Redesigning a nanobody against glutamine--fructose-6-phosphate aminotransferase

The target is bacterial glutamine--fructose-6-phosphate aminotransferase [isomerizing], possibly a single domain of it: MYNSVAELRYIKDVLGLADKIKNLSKIYTYARNFLYLGRGYNYPTALEGALKLKEISYIHAEGYPAAEMKHGPIALVDSEMPTVVIAPTDSLYDKIISNVRQVKARGGTVVAIITKGNDAMKDIADHCLEVPDVPECLTPLVVSVPLQLLAYYIAINKDRNVDQPRNLAKSVTVE

The starting binder is a 113-residue nanobody: QVQLQESGGGLVQAGGSLRLSCAASGNISDINFLGWYRQAPGKEREFVAAILLGVVLDYADSVKGRFTISRDNAKNTVYLQMNSLKPEDTAVYYCASDVRKYWGQGTQVTVSS

Predicted complex (target, then binder):
Amino acid sequence: MYNSVAELRYIKDVLGLADKIKNLSKIYTYARNFLYLGRGYNYPTALEGALKLKEISYIHAEGYPAAEMKHGPIALVDSEMPTVVIAPTDSLYDKIISNVRQVKARGGTVVAIITKGNDAMKDIADHCLEVPDVPECLTPLVVSVPLQLLAYYIAINKDRNVDQPRNLAKSVTVE
Amino acid sequence: QVQLQESGGGLVQAGGSLRLSCAASGNISDINFLGWYRQAPGKEREFVAAILLGVVLDYADSVKGRFTISRDNAKNTVYLQMNSLKPEDTAVYYCASDVRKYWGQGTQVTVSS
């Protein structure tokens, strides 16, 4: 799966986000719902991210094509539903920025995965995770790592809390 | 489709050290995340440590500073170096992949006082 030296270097670079993602995961450990958005190439990757979170944390998570967001999920967005947005610098970047503005207008919280050096999203999203600029065919590789890390850290946090009965009071305080 | 084989358990005196190994094989995407859990008699399984492709993700608070997780990516083998062992570390230690999706058979660690 990760067969070239260049692919391994990109993965190691992205794994440098692990501490930041660990901290983000604490904020969202008890979120009841997540929305994952992507356009074009990034929509299948958004689906995979949402599926991983559901599988290992039992949080309701939906991947959705960002182009069709106003026909459904935008109505459900509120301050308690974090939205993960896959937004590398590509030909659809201005359109994905528009989708993020729509989420923010509804009071939603946005965690954006962006290409390093692209500051436009930083003014809009609540949190940005910066991945290296890579050839377009490798975008799924570098985007998938932060998505998996987020799901893994949330699952680990829930495992700790399940194994510590006193921590059930913490899970009740999600409200 | 994933096989996890733990080894290295045994009996050790308090204050001693032990190194556990877990050899992983099968679908590569399912063995990128490897971790250690443990289960003491009469208790539920608890998280110990996790690693993703050689990057340590986390340790349980009770083992921080005493246990070290590491991984040899070429061999798909994860290790747990356990130092300064205490009787409360006595448990069956399980290797797991993809968080809790696949489990090994477990290896017994007994720490005597």

The site is mostly helical. Target residues L15, L149, Y152, Y153 and I156 offer a hydrophobic surface, while K22, K52, D159 and R160 supply charges. The nanobody meets them with its three CDR loops and part of its framework. Numbering runs sequentially along each chain, not by an antibody scheme.

Every structure and binding verdict here comes from computation, not experiment. Each design applies one or more swaps to the template, meaning the best binder so far.

1. In the binder's CDR3, D98 forms a salt bridge with target K52 and a hydrogen bond with target Y152. After D98E, how well does this nanobody bind? Prediction: probably less well than before. The variant has no reliable modelled pose, so its contacts are unknown. Glutamate keeps the charge but adds a carbon, which suggests that the extra reach fits poorly in this template.

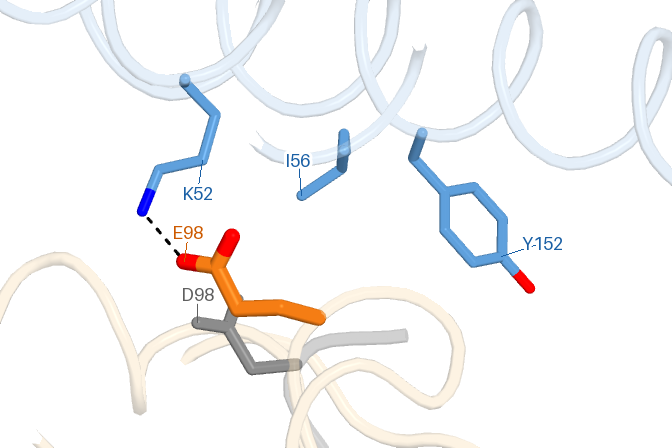
D98E near target K52, I56 and Y152, with the old side chain gray, the new one orange and target residues blue. These views use one predicted model apiece and draw its polar contacts as dashes; the text follows the consensus of the predictions, so the two can differ.

2. R100, also in CDR3, hydrogen-bonds to the backbone of target I56 and lies against target D159, forming a salt bridge. Is the R100M variant at least as good as the template? Prediction: no, it falls short. Its placement on the target is uncertain. Methionine is long and flexible, but it lacks arginine's charge and side-chain hydrogen-bond donors, a likely reason for the decline.

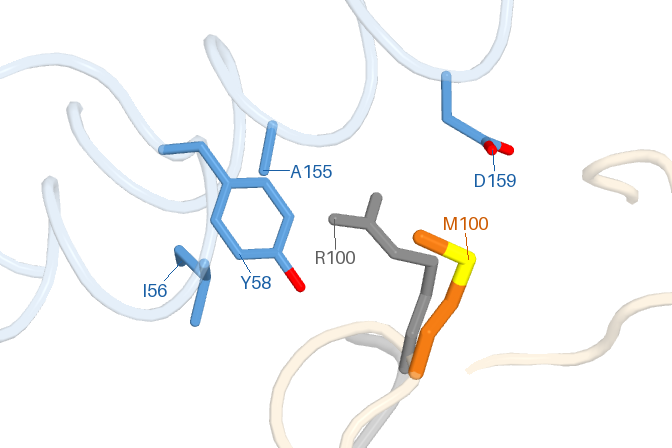
R100M beside target I56, Y58, A155 and D159.

3. F33 in CDR1 rests against target Y152 and I156. Would F33M be worth keeping? Prediction: no, modelled binding declines with it. No dependable pose emerges. Both side chains are hydrophobic, so the flat, rigid shape of the ring may be what suits this surface.

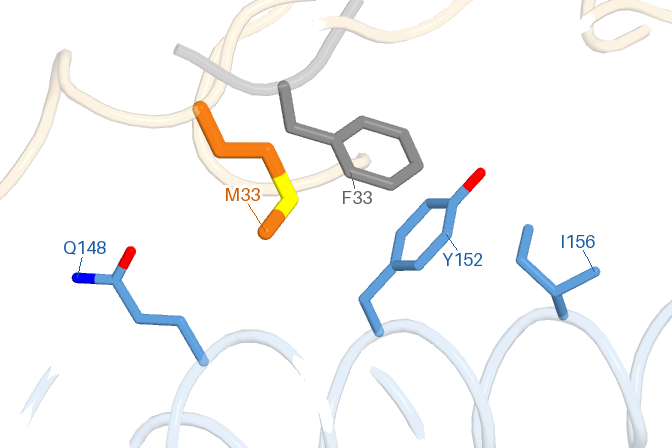
F33M with target Q148, Y152 and I156.

4. This design pairs V55Q with R100F. V55 in CDR2 touches target L15, while R100 engages target D159 and the backbone of target I56. Should we expect the pair to boost binding? Prediction: no, expect a steep decline. The complex cannot be modelled with confidence. Putting a polar group at a greasy contact and removing a salt bridge could both hurt, but their shares cannot be separated.

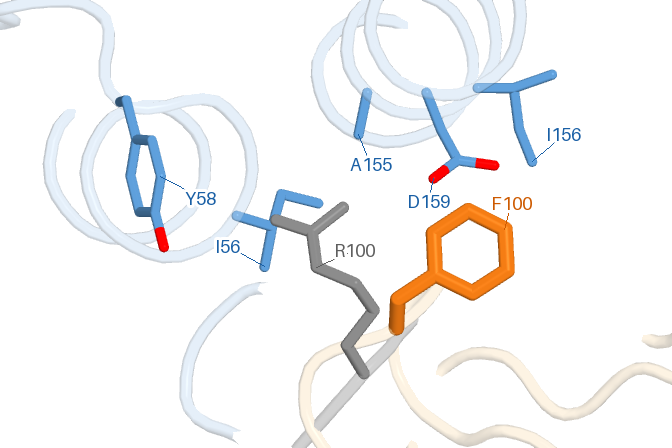
R100F among target I56, Y58, A155, I156 and D159.

5. S29 in CDR1 has no consistent contact with the target. After S29I, how well does the nanobody bind? Prediction: probably less well than the template. There is no trustworthy pose, and the contacts do not explain the result. A bulky, branched side chain might disturb the shape of the loop.

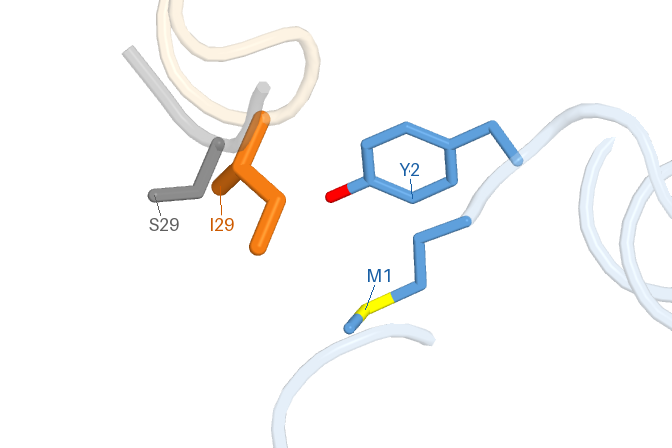
S29I with target M1 and Y2.

6. R100V puts a short, branched side chain in place of the arginine that reaches target D159 and the backbone of target I56. Does this variant clear the bar set by the template? Prediction: no, it comes in below. Its binding geometry is unresolved. As with methionine, losing the charge and hydrogen bonding is a plausible cause.

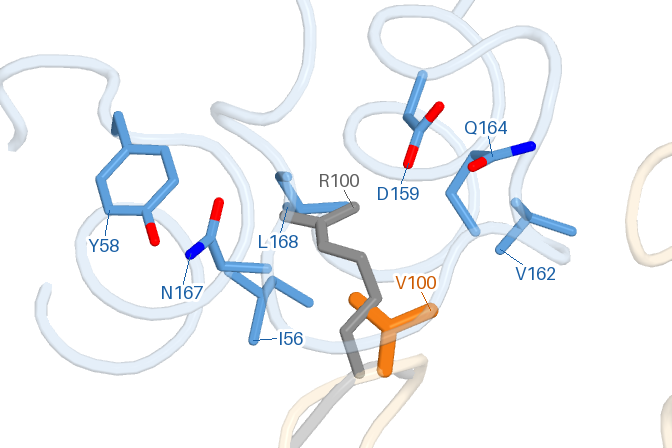
R100V with target residues including I56, Y58 and D159.

7. D58N and D98E come together here. Binder D58, in CDR2, forms salt bridges with target K22 and R160, and D98 contacts target K52 and Y152. If both swaps were adopted, would they be worth keeping? Prediction: no, computed binding drops sharply. No convincing pose is found. The drop exceeds that for D98E alone, suggesting that neutralizing D58 adds a cost. The starting nanobody remains the template.

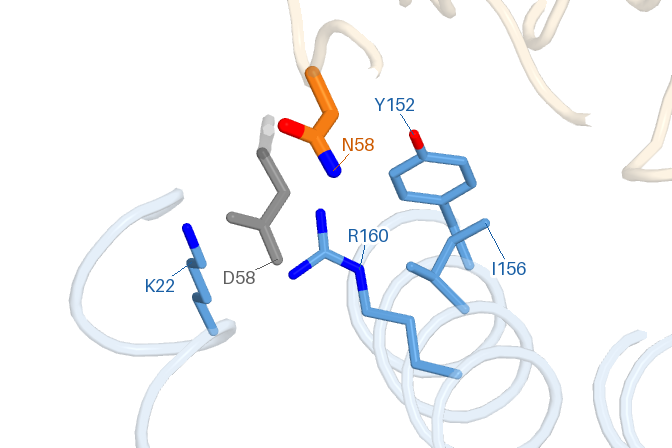
D58N near target K22, Y152, I156 and R160.

8. L57 in CDR2 nestles against target L149 and Y153, and its backbone hydrogen-bonds to Y153. Should we expect L57V to boost binding? Prediction: yes, a large boost is likely. V57 itself makes no lasting target contact, but the nanobody shifts. Binder N32 now hydrogen-bonds to target Q148 and touches Y152, and binder Y37 leans on target D159, while binder L52 leaves target L15. The smaller side chain may let the whole binding face settle more favorably. L57V joins the template.

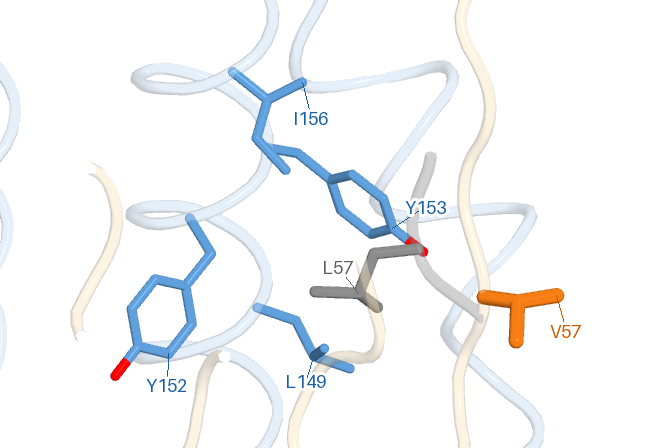
L57V alongside target L149, Y152, Y153 and I156.

9. In this template, N32 of CDR1 hydrogen-bonds to target Q148 and sits against target Y152. How well does the nanobody bind after N32S? Prediction: probably less well than before. Serine keeps the bond to Q148 but loses Y152, and the pose moves. Binder A50, L53 and V56 pick up target Y152, V145 and L15 respectively, while binder L52 loses target I156 and V56 loses target A18. Asparagine's extra bulk may help hold the better arrangement.

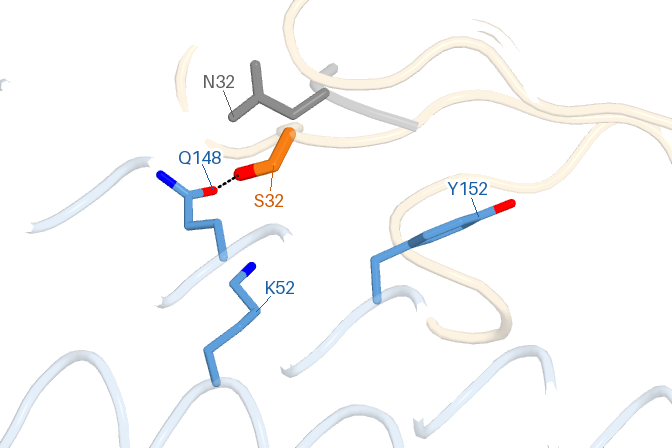
N32S with target K52, Q148 and Y152.

10. D58N now comes alone. Binder D58 pairs with the charges of target K22 and R160 and also touches target Y153. Does the variant at least match the template? Prediction: no, it falls far short. N58 manages a hydrogen bond to K22, but the salt bridges and the Y153 contact are gone. Asparagine is nearly the same size as aspartate, so the negative charge is probably what matters.

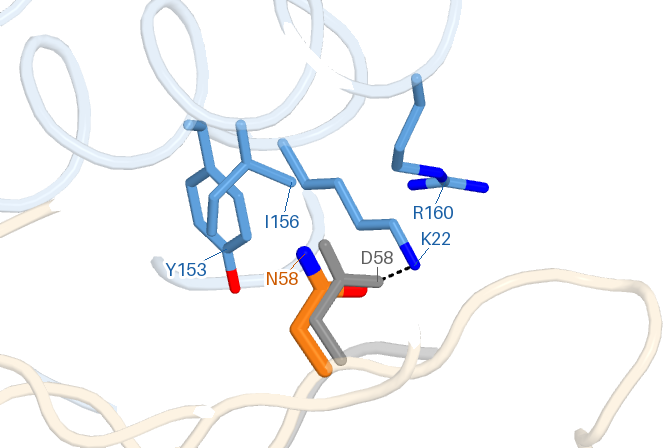
D58N beside target K22, Y153, I156 and R160.

11. Y59 in CDR2 hydrogen-bonds through its backbone to target R160. Would Y59L be worth adopting? Prediction: no, expected binding falls a long way. The variant cannot be placed reliably. Leucine has the same backbone, so that contact does not explain the loss; perhaps the tyrosine ring supports the nanobody's local structure.

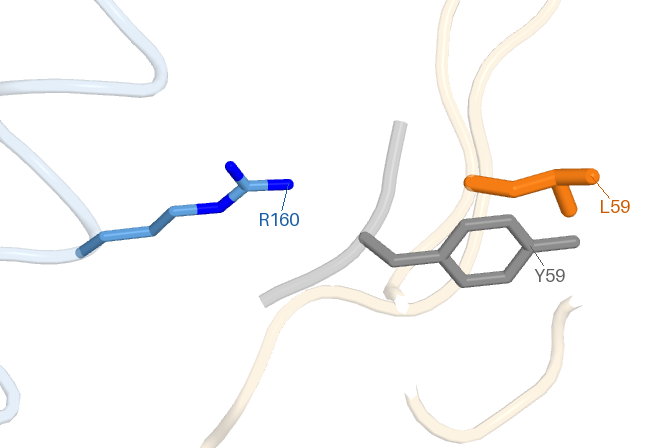
Y59L next to target R160.

12. D58L puts a hydrophobic side chain where the binder's aspartate meets target K22, R160 and Y153. Should we expect stronger binding? Prediction: no, expect a large decline. The model gives no firm pose. Leucine could in principle lie against the tyrosine, but it offers nothing to the positive charges, which likely costs far more.

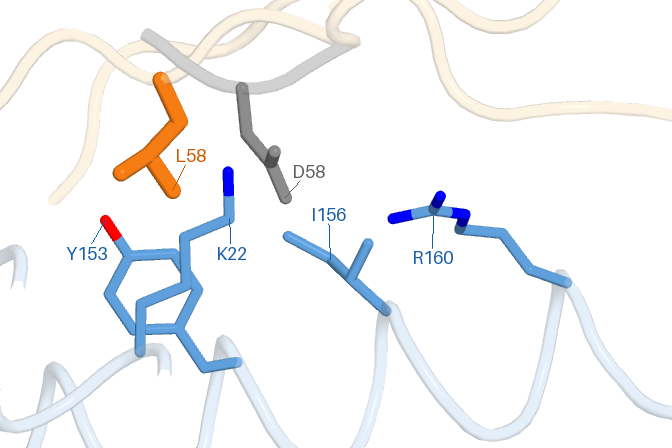
D58L among target K22, Y153, I156 and R160.

13. D58G removes the side chain that bridges target K22 and R160 and touches Y153. After this swap, how well does the nanobody bind? Prediction: probably much less well. Its new contacts cannot be assigned with confidence. Glycine may loosen the backbone, but the simplest reading of the asparagine, leucine and glycine results is that all three lack the charge.

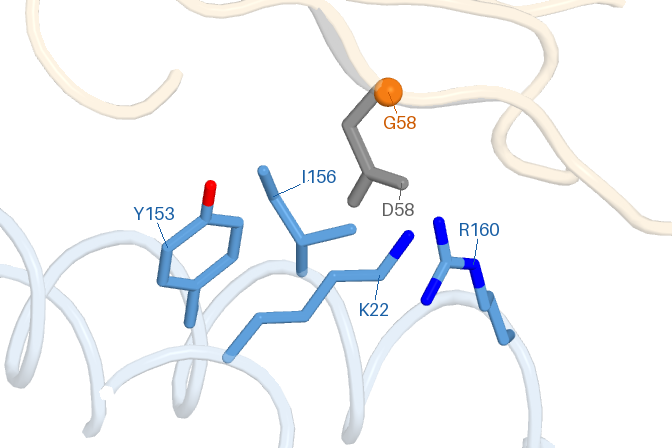
D58G, overlaid on the template's pose, with target K22, Y153, I156 and R160.

14. V99 in CDR3 fits against target I56, Y152 and A155. Does V99P clear the template's bar? Prediction: yes, and surpasses it. Proline keeps the Y152 and A155 contacts, though not I56. Framework F47 gains packing and a backbone-to-backbone hydrogen bond with target D159, while binder Y37 loses its hydrogen bond to D159 and R100 stops resting against it. Proline restricts the backbone and may steady CDR3 in a useful shape. The template now carries L57V and V99P.

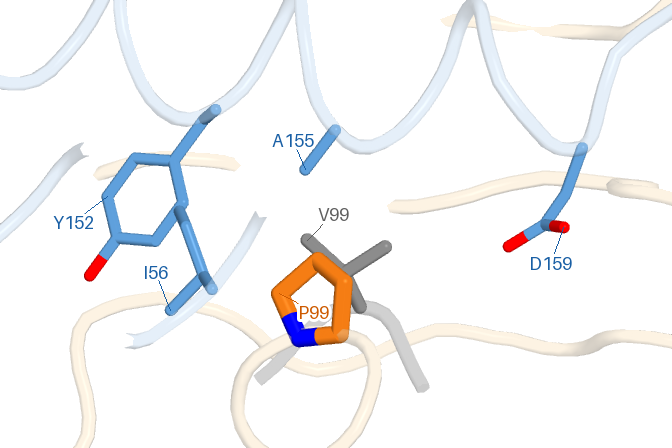
V99P with target I56, Y152, A155 and D159.

15. Binder R100 now lies along target Y58 and K158 and retains its salt bridge with target D159. If R100S were adopted, would it be worth keeping? Prediction: no, modelled binding weakens. Serine only grazes target E55, I56 and Y58. Binder V55 gains a contact with target L15, but F47 loses its packing and backbone bond with target D159. Arginine's reach and charge seem to anchor this part of the interface.

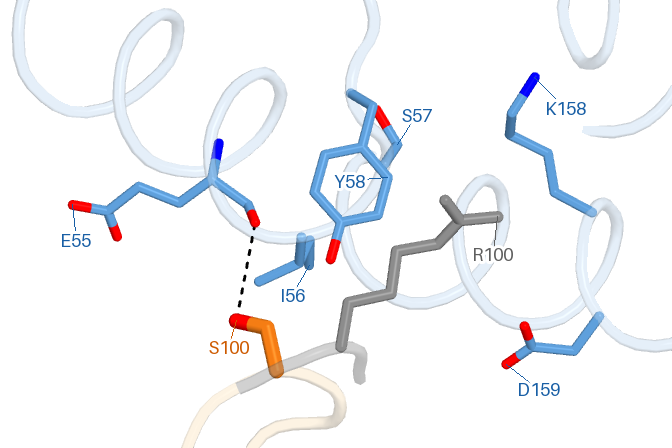
R100S near target E55, I56, S57, Y58, K158 and D159.

16. This design combines V56I and D98E. Binder V56 in CDR2 touches target A18, and D98 has its salt bridge to target K52 and hydrogen bond to target Y152. Should we expect the pair to boost binding? Prediction: yes, a boost is likely. Binder I56 keeps A18 and also reaches target L149, while E98 keeps the salt bridge but loses the hydrogen bond. Added hydrophobic contact may help, and glutamate may fit this template better than the original, but neither swap is tested alone here. Both are carried forward.

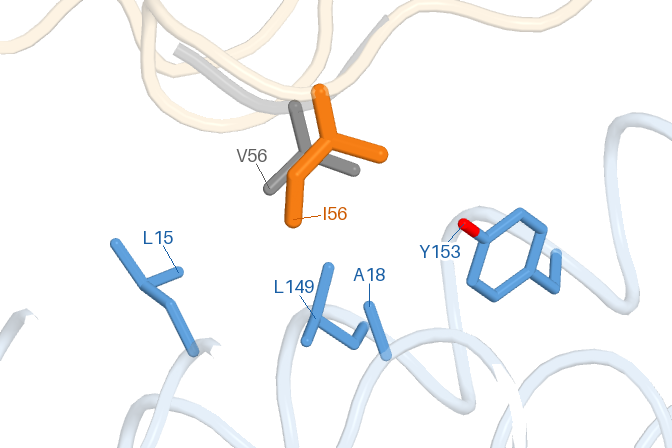
V56I with target L15, A18, L149 and Y153.

The best design overall carries V56I, L57V, D98E and V99P. It has a confidently modelled interface and is predicted to bind far better than the starting nanobody.

Its sequence is: QVQLQESGGGLVQAGGSLRLSCAASGNISDINFLGWYRQAPGKEREFVAAILLGVIVDYADSVKGRFTISRDNAKNTVYLQMNSLKPEDTAVYYCASEPRKYWGQGTQVTVSS

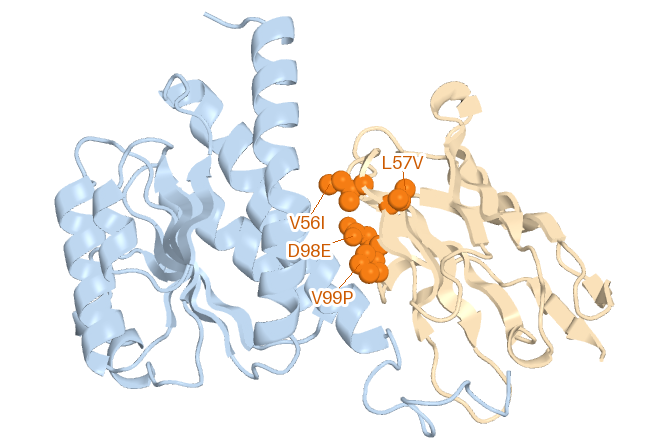
The final complex, with the target pale blue, the binder pale orange and the side chains changed from the start as orange spheres.

So what does this target want from a binder? The predictions favor a hydrophobic center that covers target L149, Y152, Y153 and I156. Binder F33, F47, L52, L53 and I56 provide that cover, with the ring at 33 preferred over methionine. Nearby, asparagine at binder position 32 does better than serine, apparently because it both bonds to target Q148 and touches Y152.

Around that center, the predictions favor matched charges. The clearest cases are aspartate at binder position 58, facing target K22 and R160, and arginine at 100, facing target D159. An acidic residue at 98 pairs with target K52, though the better length may depend on the rest of the binder. The final model also links binder R45 to target D159, E46 to target N161 and K101 to target E55, but no swap tests those positions.

Shape appears to count too. Valine is favored at binder position 57 despite having no steady target contact, and proline at 99 sits against target I56, Y152 and A155 in the final model. The swaps to avoid, on these predictions, are those that strip the charge from binder D58 or R100, along with S29I and Y59L, which carry a cost even though neither original side chain has an evident grip on the target.